# Side-chain replacements in a minibinder against an MmcQ/YjbR family protein

Target, an MmcQ/YjbR family DNA-binding protein from Lentihominibacter, or possibly one domain of it: MIIDINDIFKYKVINELKLLDYGFKKTNFGFIKEIPIIGNKFNMIITIYADGSVQYKVVDTEEREEYIPVSVKSAEGSFIGKIREACEKFLLEISQKCFDTEMFKGEQTKRILDFIRSKHETEPEFLWDRYPDYAVFRRYDNDKWFALIMTVDKAKLGFSKHENAEIIDLKADPHYVKCLLDEKGFYPAYHMNKKHWFTVFLDESISDDIIFSLISSSFECVGDK

Starting binder, 83 residues: QLSREEEKELLFSEFLEAQREARAYNAKNGDDDDDDDMGDPARFLRSLEGDDDADDDDDDDDGPYNDEPLALFFKLFAFLRSN

The site has two main surfaces. Binder helices 1 and 3 lie against target helices bearing Tyr176, Leu180, Ser213, Ser217 and Glu220, while binder helix 2 meets a largely aromatic patch around target Trp128, Tyr131, Tyr134 and His191. The binder's aspartate-rich loops run past target Lys171, Lys194 and Lys195.

All structures and effects described here are computed, and none has been confirmed by experiment. Each variant is compared with the parent sequence, meaning the best design up to that point, and every replacement is in the binder.

## 1. L45H, S47D, E49M and D52S

Together, L45H, S47D, E49M and D52S are predicted to impair binding severely. In the parent, binder Leu45 rests on target Trp128 and Tyr131, Ser47 hydrogen-bonds to target His191, and Glu49 pairs with target Arg130. Binder Asp52 only grazes His191. The variant cannot be placed reliably, so its contacts are unknown and no single replacement can be blamed.

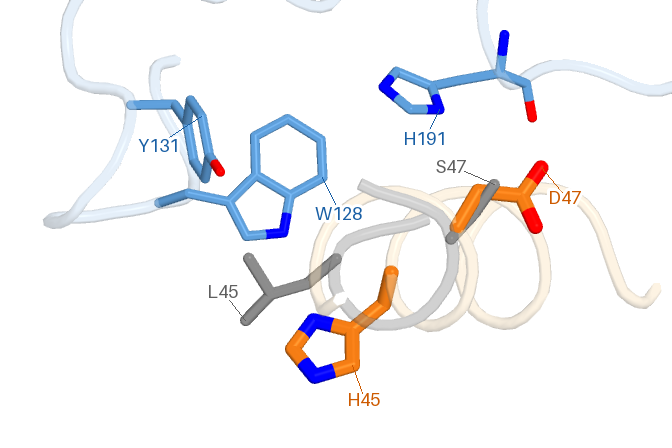
L45H and S47D near target Trp128, Tyr131 and His191, with old side chains in gray, new ones in orange and target residues in blue. Throughout, dashed lines are the polar contacts of just the one model drawn; the text goes by what most predictions agree on, which may be fewer bonds.

## 2. L76N

With L76N, computed binding goes down. Binder Leu76, in helix 3, makes only marginal contact with target Ser213, and the variant has no dependable bound structure. So small a contact does not explain the loss. One possibility is that leucine supports the binder's own fold better than asparagine, which is polar and less suited to helices.

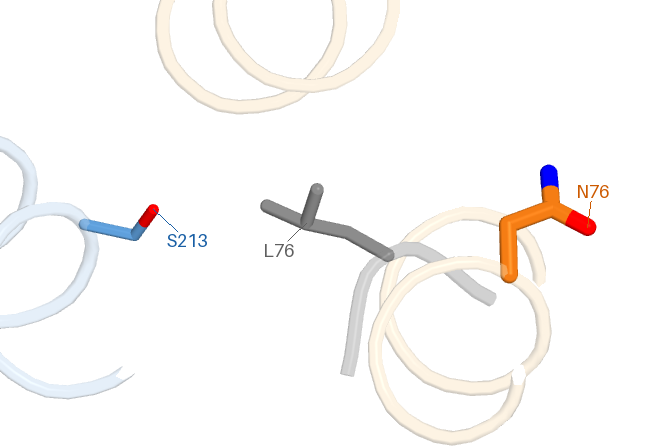
L76N beside target Ser213, with the variant superposed on the parent's pose.

## 3. F15Y, D33E, P41L and D60I

The variant carrying F15Y, D33E, P41L and D60I is expected to be a much weaker binder. In the parent, Phe15 of helix 1 lies against target Tyr176 and Ser217, and Pro41 of helix 2 nestles among target Leu127, Trp128 and Trp145. Binder loop residues Asp33 and Asp60 both form salt bridges with target Lys195. Both surfaces and the loops are thus altered at once, and the modelled placement is too uncertain to show which change matters.

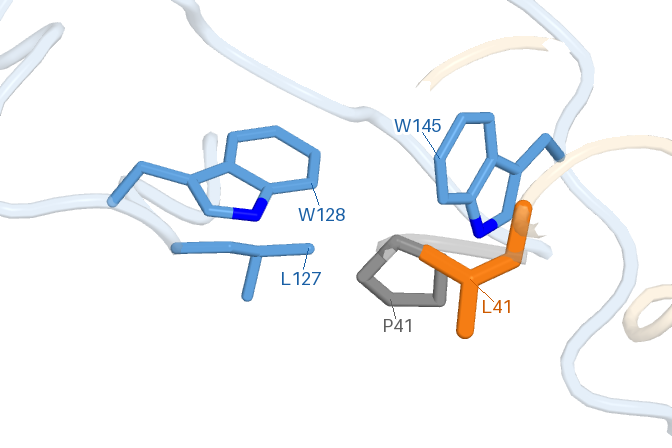
P41L with target Leu127, Trp128 and Trp145.

## 4. D55E

D55E leaves predicted affinity essentially unchanged. Aspartate and glutamate at this binder loop position both just brush target Lys194. The replacement keeps the negative charge, and its extra length finds no new partner.

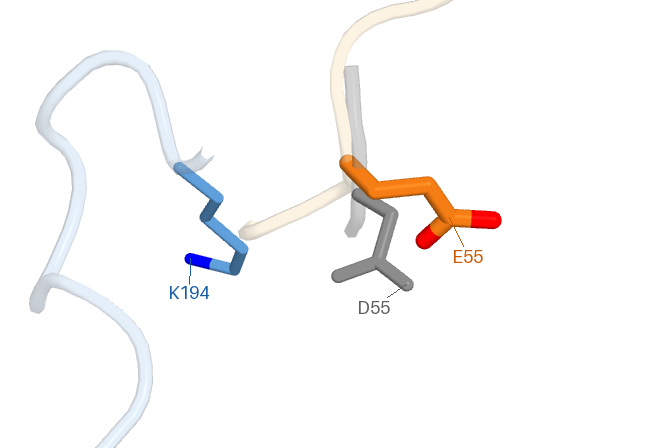
D55E near target Lys194.

## 5. L45E

Computed binding holds steady with L45E. Binder Leu45 contacts both target Trp128 and Tyr131, whereas glutamate keeps only Trp128. Elsewhere, binder Met38 gains a contact with target Asp143. Tolerance of a charge suggests that position 45 is partly exposed, with the glutamate's methylene groups still able to lie against the tryptophan ring. The variant is not kept.

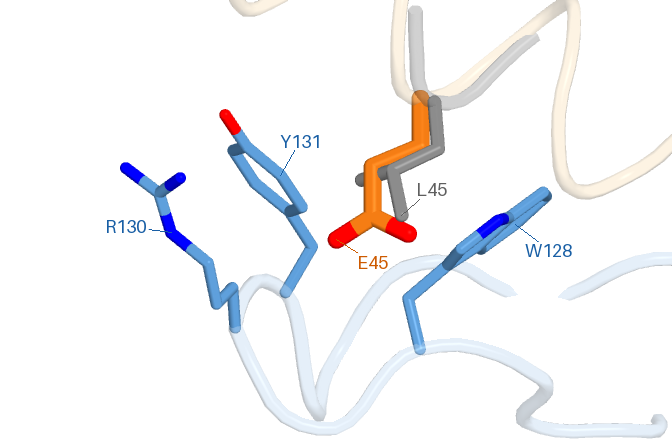
L45E with target Trp128, Arg130 and Tyr131.

## 6. P69A

P69A makes no appreciable difference to predicted affinity. Proline and alanine in binder helix 3 both sit at the fringe of target Tyr176. Binder Asp62 gains a salt bridge to target Lys178, Gly63 a backbone hydrogen bond to His175, and Phe73 a contact with Tyr176, while binder Phe15 loses target Ser217. These shifts bring no net benefit, and the parent stays.

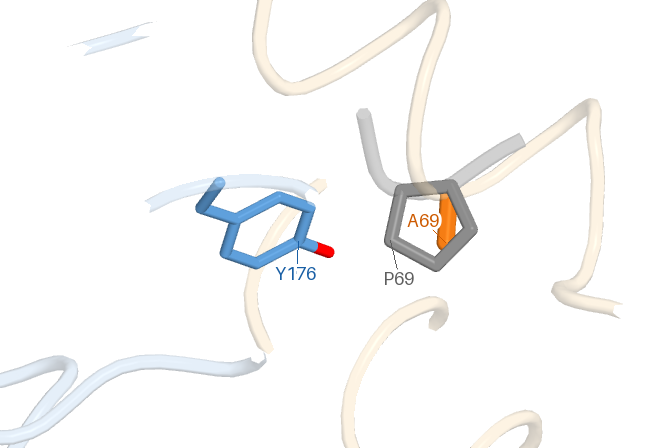
P69A beside target Tyr176.

## 7. R23Q

The R23Q variant is expected to bind about as well as the parent. Binder Arg23, in helix 1, hydrogen-bonds to the backbone of target Glu220 and Cys221, near the end of a target helix. The shorter, neutral glutamine hardly reaches either residue. These bonds therefore appear dispensable, perhaps because water can satisfy the same backbone groups.

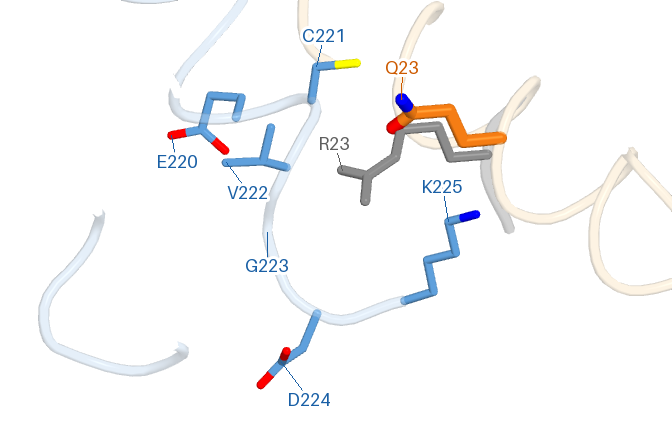
R23Q with the target segment from Glu220 to Lys225.

## 8. Q19W

Predicted affinity decreases with Q19W. Binder Gln19, in helix 1, hydrogen-bonds to target Ser217. Tryptophan gives up that bond and instead spreads over target Tyr176, Glu220 and Cys221, while binder Asp33 loses its hydrogen bond to target His196. The added surface apparently fails to compensate, suggesting that the serine is better served by a polar partner than by a bulky ring.

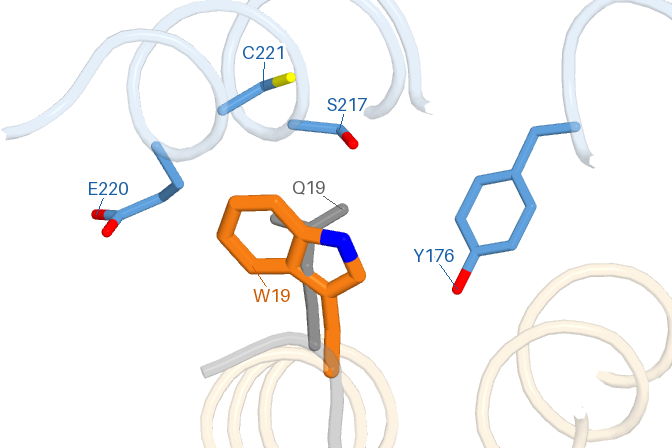
Q19W with target Tyr176, Ser217, Glu220 and Cys221.

## 9. F12L

F12L is predicted to improve binding. Binder Phe12, in helix 1, covers target Ser213 and Ser216, whereas leucine touches only Ser213. However, binder Leu16 now reaches target Ser216 and Ser217, and Gln19 adds a hydrogen bond to the Ser217 backbone, although the bond from binder Asp33 to target His196 is lost. Serines leave a fairly flat helix face, and the smaller leucine may let helix 1 settle against it more closely. This variant becomes the parent sequence.

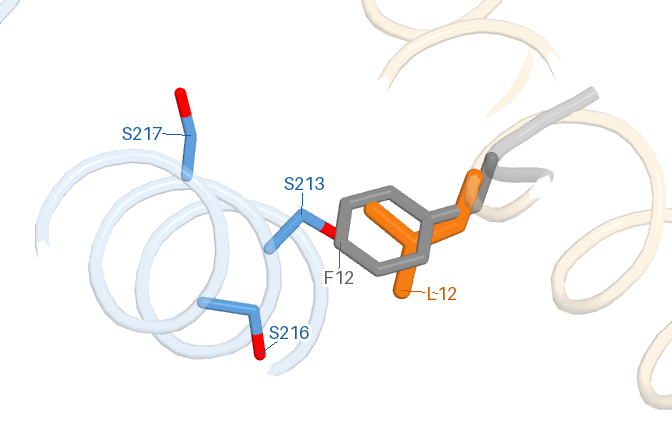
F12L with target Ser213, Ser216 and Ser217.

## 10. D57Y

On the new parent, D57Y has no clear effect on computed binding. Binder Asp57 is a loop residue with no persistent target contact, and tyrosine only skims target Lys195. The ring seems to find no surface to settle on, and it is not retained.

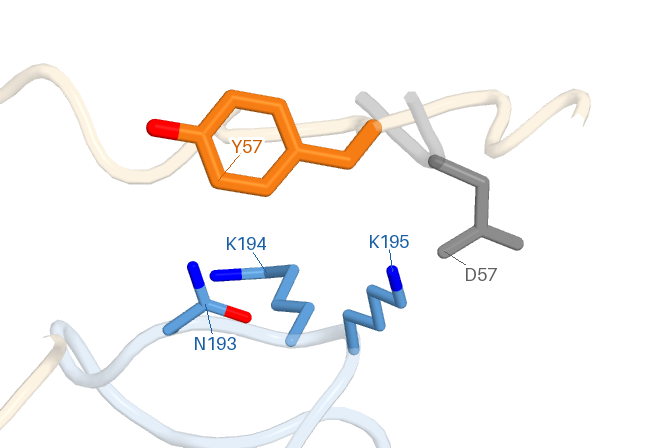
D57Y near target Asn193, Lys194 and Lys195.

## 11. P69A

When P69A is made on the parent containing Leu12, predicted affinity increases. Position 69 again scarcely meets target Tyr176, so the contact changes lie elsewhere. Binder Gln19 gains target Cys221, Ser47 gains close contact with His191, and the Asp61 backbone hydrogen-bonds to Lys195. Meanwhile, binder Phe15, Leu70 and Phe73 lose target Ser217, Cys179 and Leu214, respectively.

Removing proline's rigid ring may let helix 3 adjust. Since the same replacement is neutral in variant 6, the benefit may depend on Leu12 or partly reflect variability in the prediction. Ala69 is carried forward.

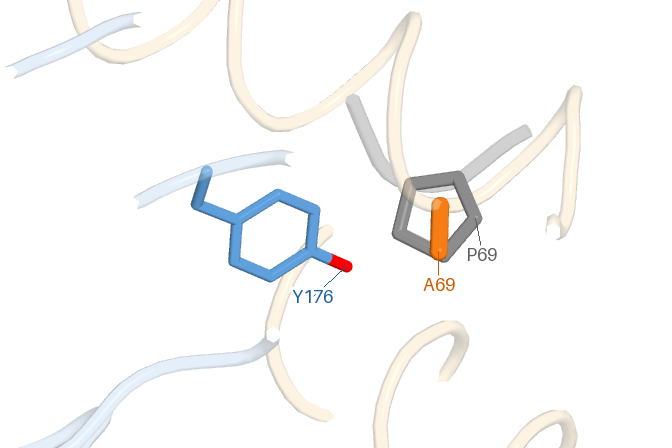
P69A and target Tyr176.

## 12. F44P

Computed binding goes down sharply with F44P. Binder Phe44, in helix 2, fills a pocket formed by target Trp128, Tyr134, Leu148, Met150, His191 and Met192. Proline keeps no stable contact with the target, and nearby binder Pro41 loses target Leu127. A few contacts gained elsewhere, including binder Met38 with target Met192, do not make up for this. The likely cause is the emptied hydrophobic pocket, possibly compounded by proline disrupting the helix's backbone hydrogen bonds.

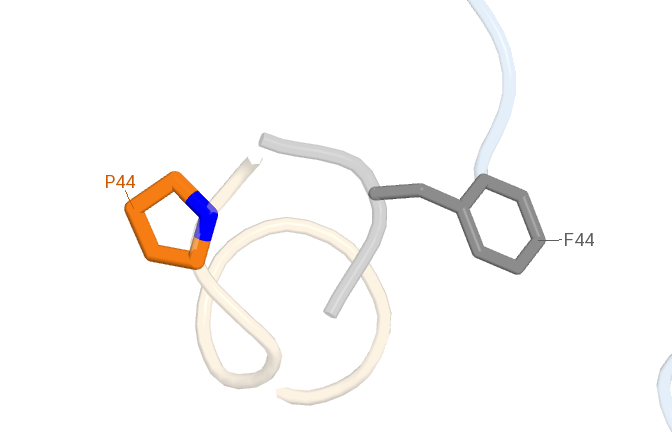
F44P, with the parent binder superposed on the variant's pose and no target residue near enough to be drawn.

## 13. S47N

S47N is predicted to impair binding. Binder Ser47, in helix 2, sits against target His191 and hydrogen-bonds to it, while asparagine makes only glancing contact. Binder Asp37 and Glu49 pick up target Lys171 and Tyr131, respectively, and Gln19 loses Cys221. Although asparagine can also form hydrogen bonds, its larger amide seems not to fit the geometry that suits the short hydroxyl.

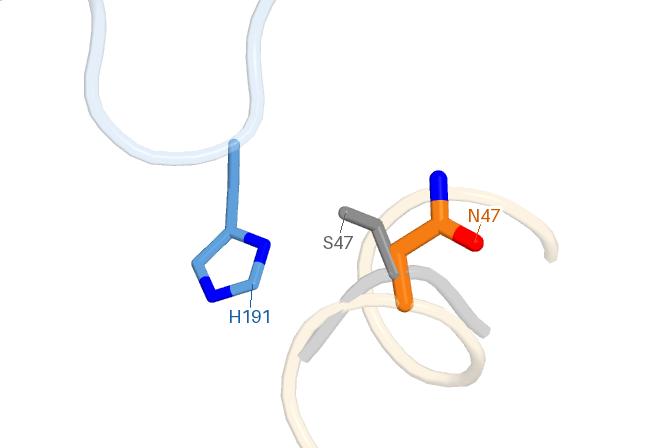
S47N beside target His191.

## 14. D37E, L45S, D62N and L80F

Combining D37E, L45S, D62N and L80F greatly decreases predicted affinity. In the parent, binder Asp37 has no lasting partner, Leu45 lies on target Trp128 and Tyr131, and Asp62 pairs with target Lys178. Binder Leu80, in helix 3, fits against target Asp209 and Ile210. No trustworthy complex emerges for the variant. Crowding by Phe80 or lost packing at Ser45 could contribute, but neither is tested alone.

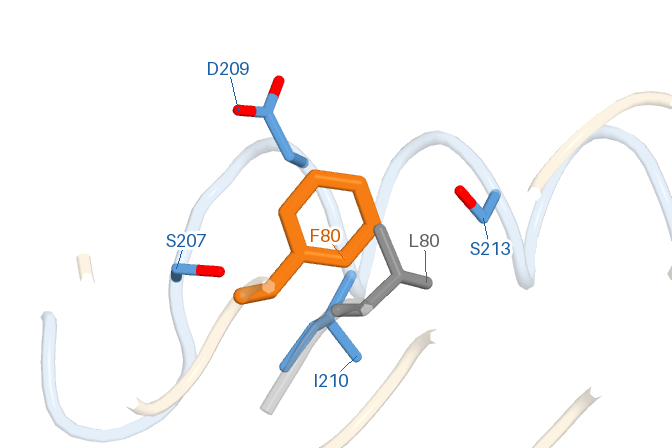
L80F with target Ser207, Asp209, Ile210 and Ser213.

## 15. E5P, D37V, Y65K and F73K

With E5P, D37V, Y65K and F73K, the design is expected to be a far weaker binder. In the parent, binder Glu5 lies near the like-charged target Asp209, Asp37 is unengaged, Tyr65 contacts target His175, and Phe73 rests on target Tyr176 and Leu180. The variant's position on the target is unresolved. A proline in helix 1 and a lysine facing a hydrophobic surface are both plausible liabilities, though their effects cannot be separated.

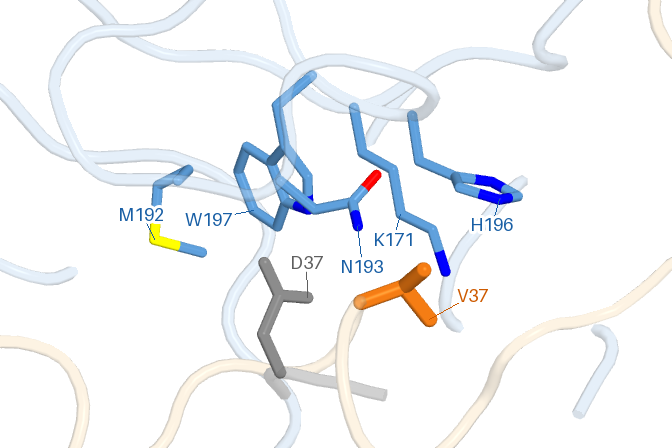
D37V near target Lys171, Met192, Asn193, His196 and Trp197.

## 16. G39N, L48V, D58G and D62M

Computed binding goes up with G39N, L48V, D58G and D62M. In the binder loop before helix 2, Asn39 lies against target Trp145, which glycine only grazed. Within helix 2, Val48 keeps the leucine's contacts with target Tyr131, Tyr134 and His191 but not Tyr190. Loop position 58 stays free of steady contact, and Met62 retains target Pro174, His175 and Lys178 while giving up the aspartate's salt bridge.

Elsewhere, binder Arg23 and Asp35 gain salt bridges to target Glu220 and Lys171, respectively, and Phe15 regains Ser217. Binder Gln19 loses target Cys221, and Met38 loses Lys144. Better coverage of Trp145 or less crowding of negative charge in the binder loop might help, but the gain belongs to the set. All four replacements enter the parent sequence.

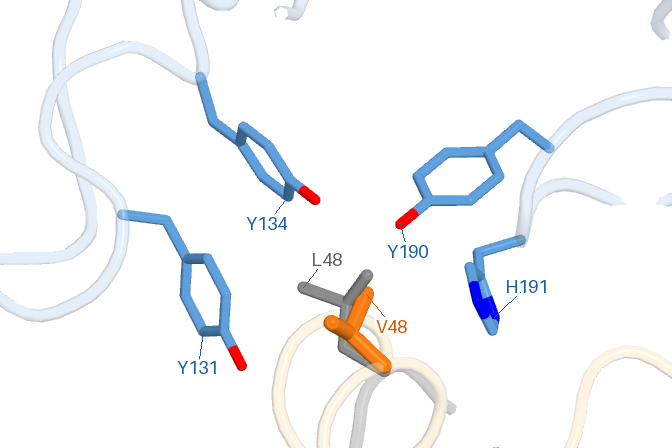
L48V with target Tyr131, Tyr134, Tyr190 and His191.

## 17. A54V

A54V neither raises nor lowers predicted affinity appreciably. Alanine and valine at this binder loop position both remain at the edge of target Lys194, so the added bulk seems to bury little. Binder Gln19, Arg23 and Asp34 gain contacts with target Glu220, Lys225 and Lys171, respectively, without evident benefit. The parent is retained.

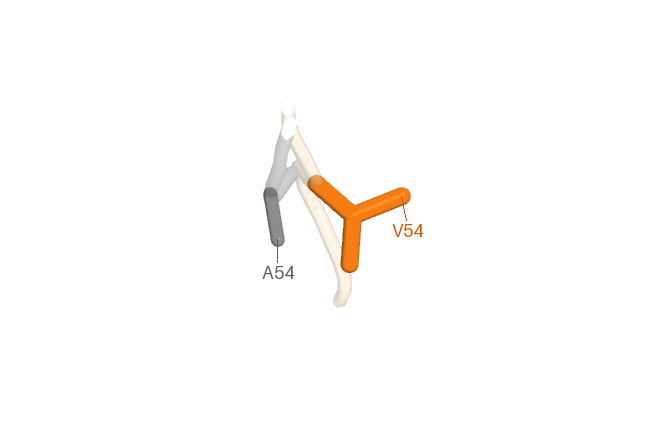
A54V, with no target residue close enough to be shown.

## Final design and what the target favors

The best design is variant 16, which carries F12L, G39N, L48V, D58G, D62M and P69A. It is expected to be a much stronger binder than the starting design, and its interface is modelled with confidence.

Final binder: QLSREEEKELLLSEFLEAQREARAYNAKNGDDDDDDDMNDPARFLRSVEGDDDADDDGDDDMGPYNDEALALFFKLFAFLRSN

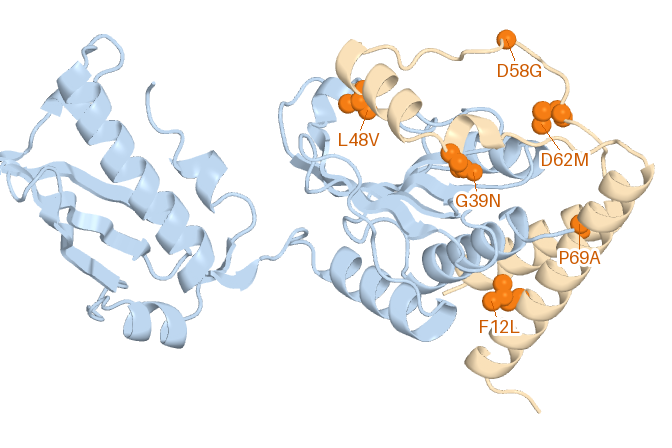
The final complex, with the target in pale blue, the binder in pale orange and side chains that differ from the start as orange spheres.

On helix 2, the predictions favor a large aromatic residue at binder position 44, filling the pocket between target Trp128, Tyr134 and Met192, and a small hydroxyl at 47 for target His191. Binder Pro41 and Val48 flank this anchor, while position 45 tolerates glutamate.

On helix 1, they favor leucine over phenylalanine at 12 and a polar glutamine at 19, facing the target's serines. Helix 3 presents hydrophobic Leu70, Phe73, Phe74, Phe77 and Leu80 to the surface running from target Tyr176 to Ile210, although none of these is tested alone. Leucine is preferred to asparagine at 76, and alanine at 69 helps in the Leu12 background.

The final model also pairs acidic binder loop residues with target Lys144, Lys171, Lys194 and Lys195, but single replacements at the peripheral loop positions 54, 55 and 57 offer no computed gain. The predictions argue against proline in place of the Phe44 anchor, and against larger side chains that sacrifice the hydrogen bonds at binder positions 19 and 47.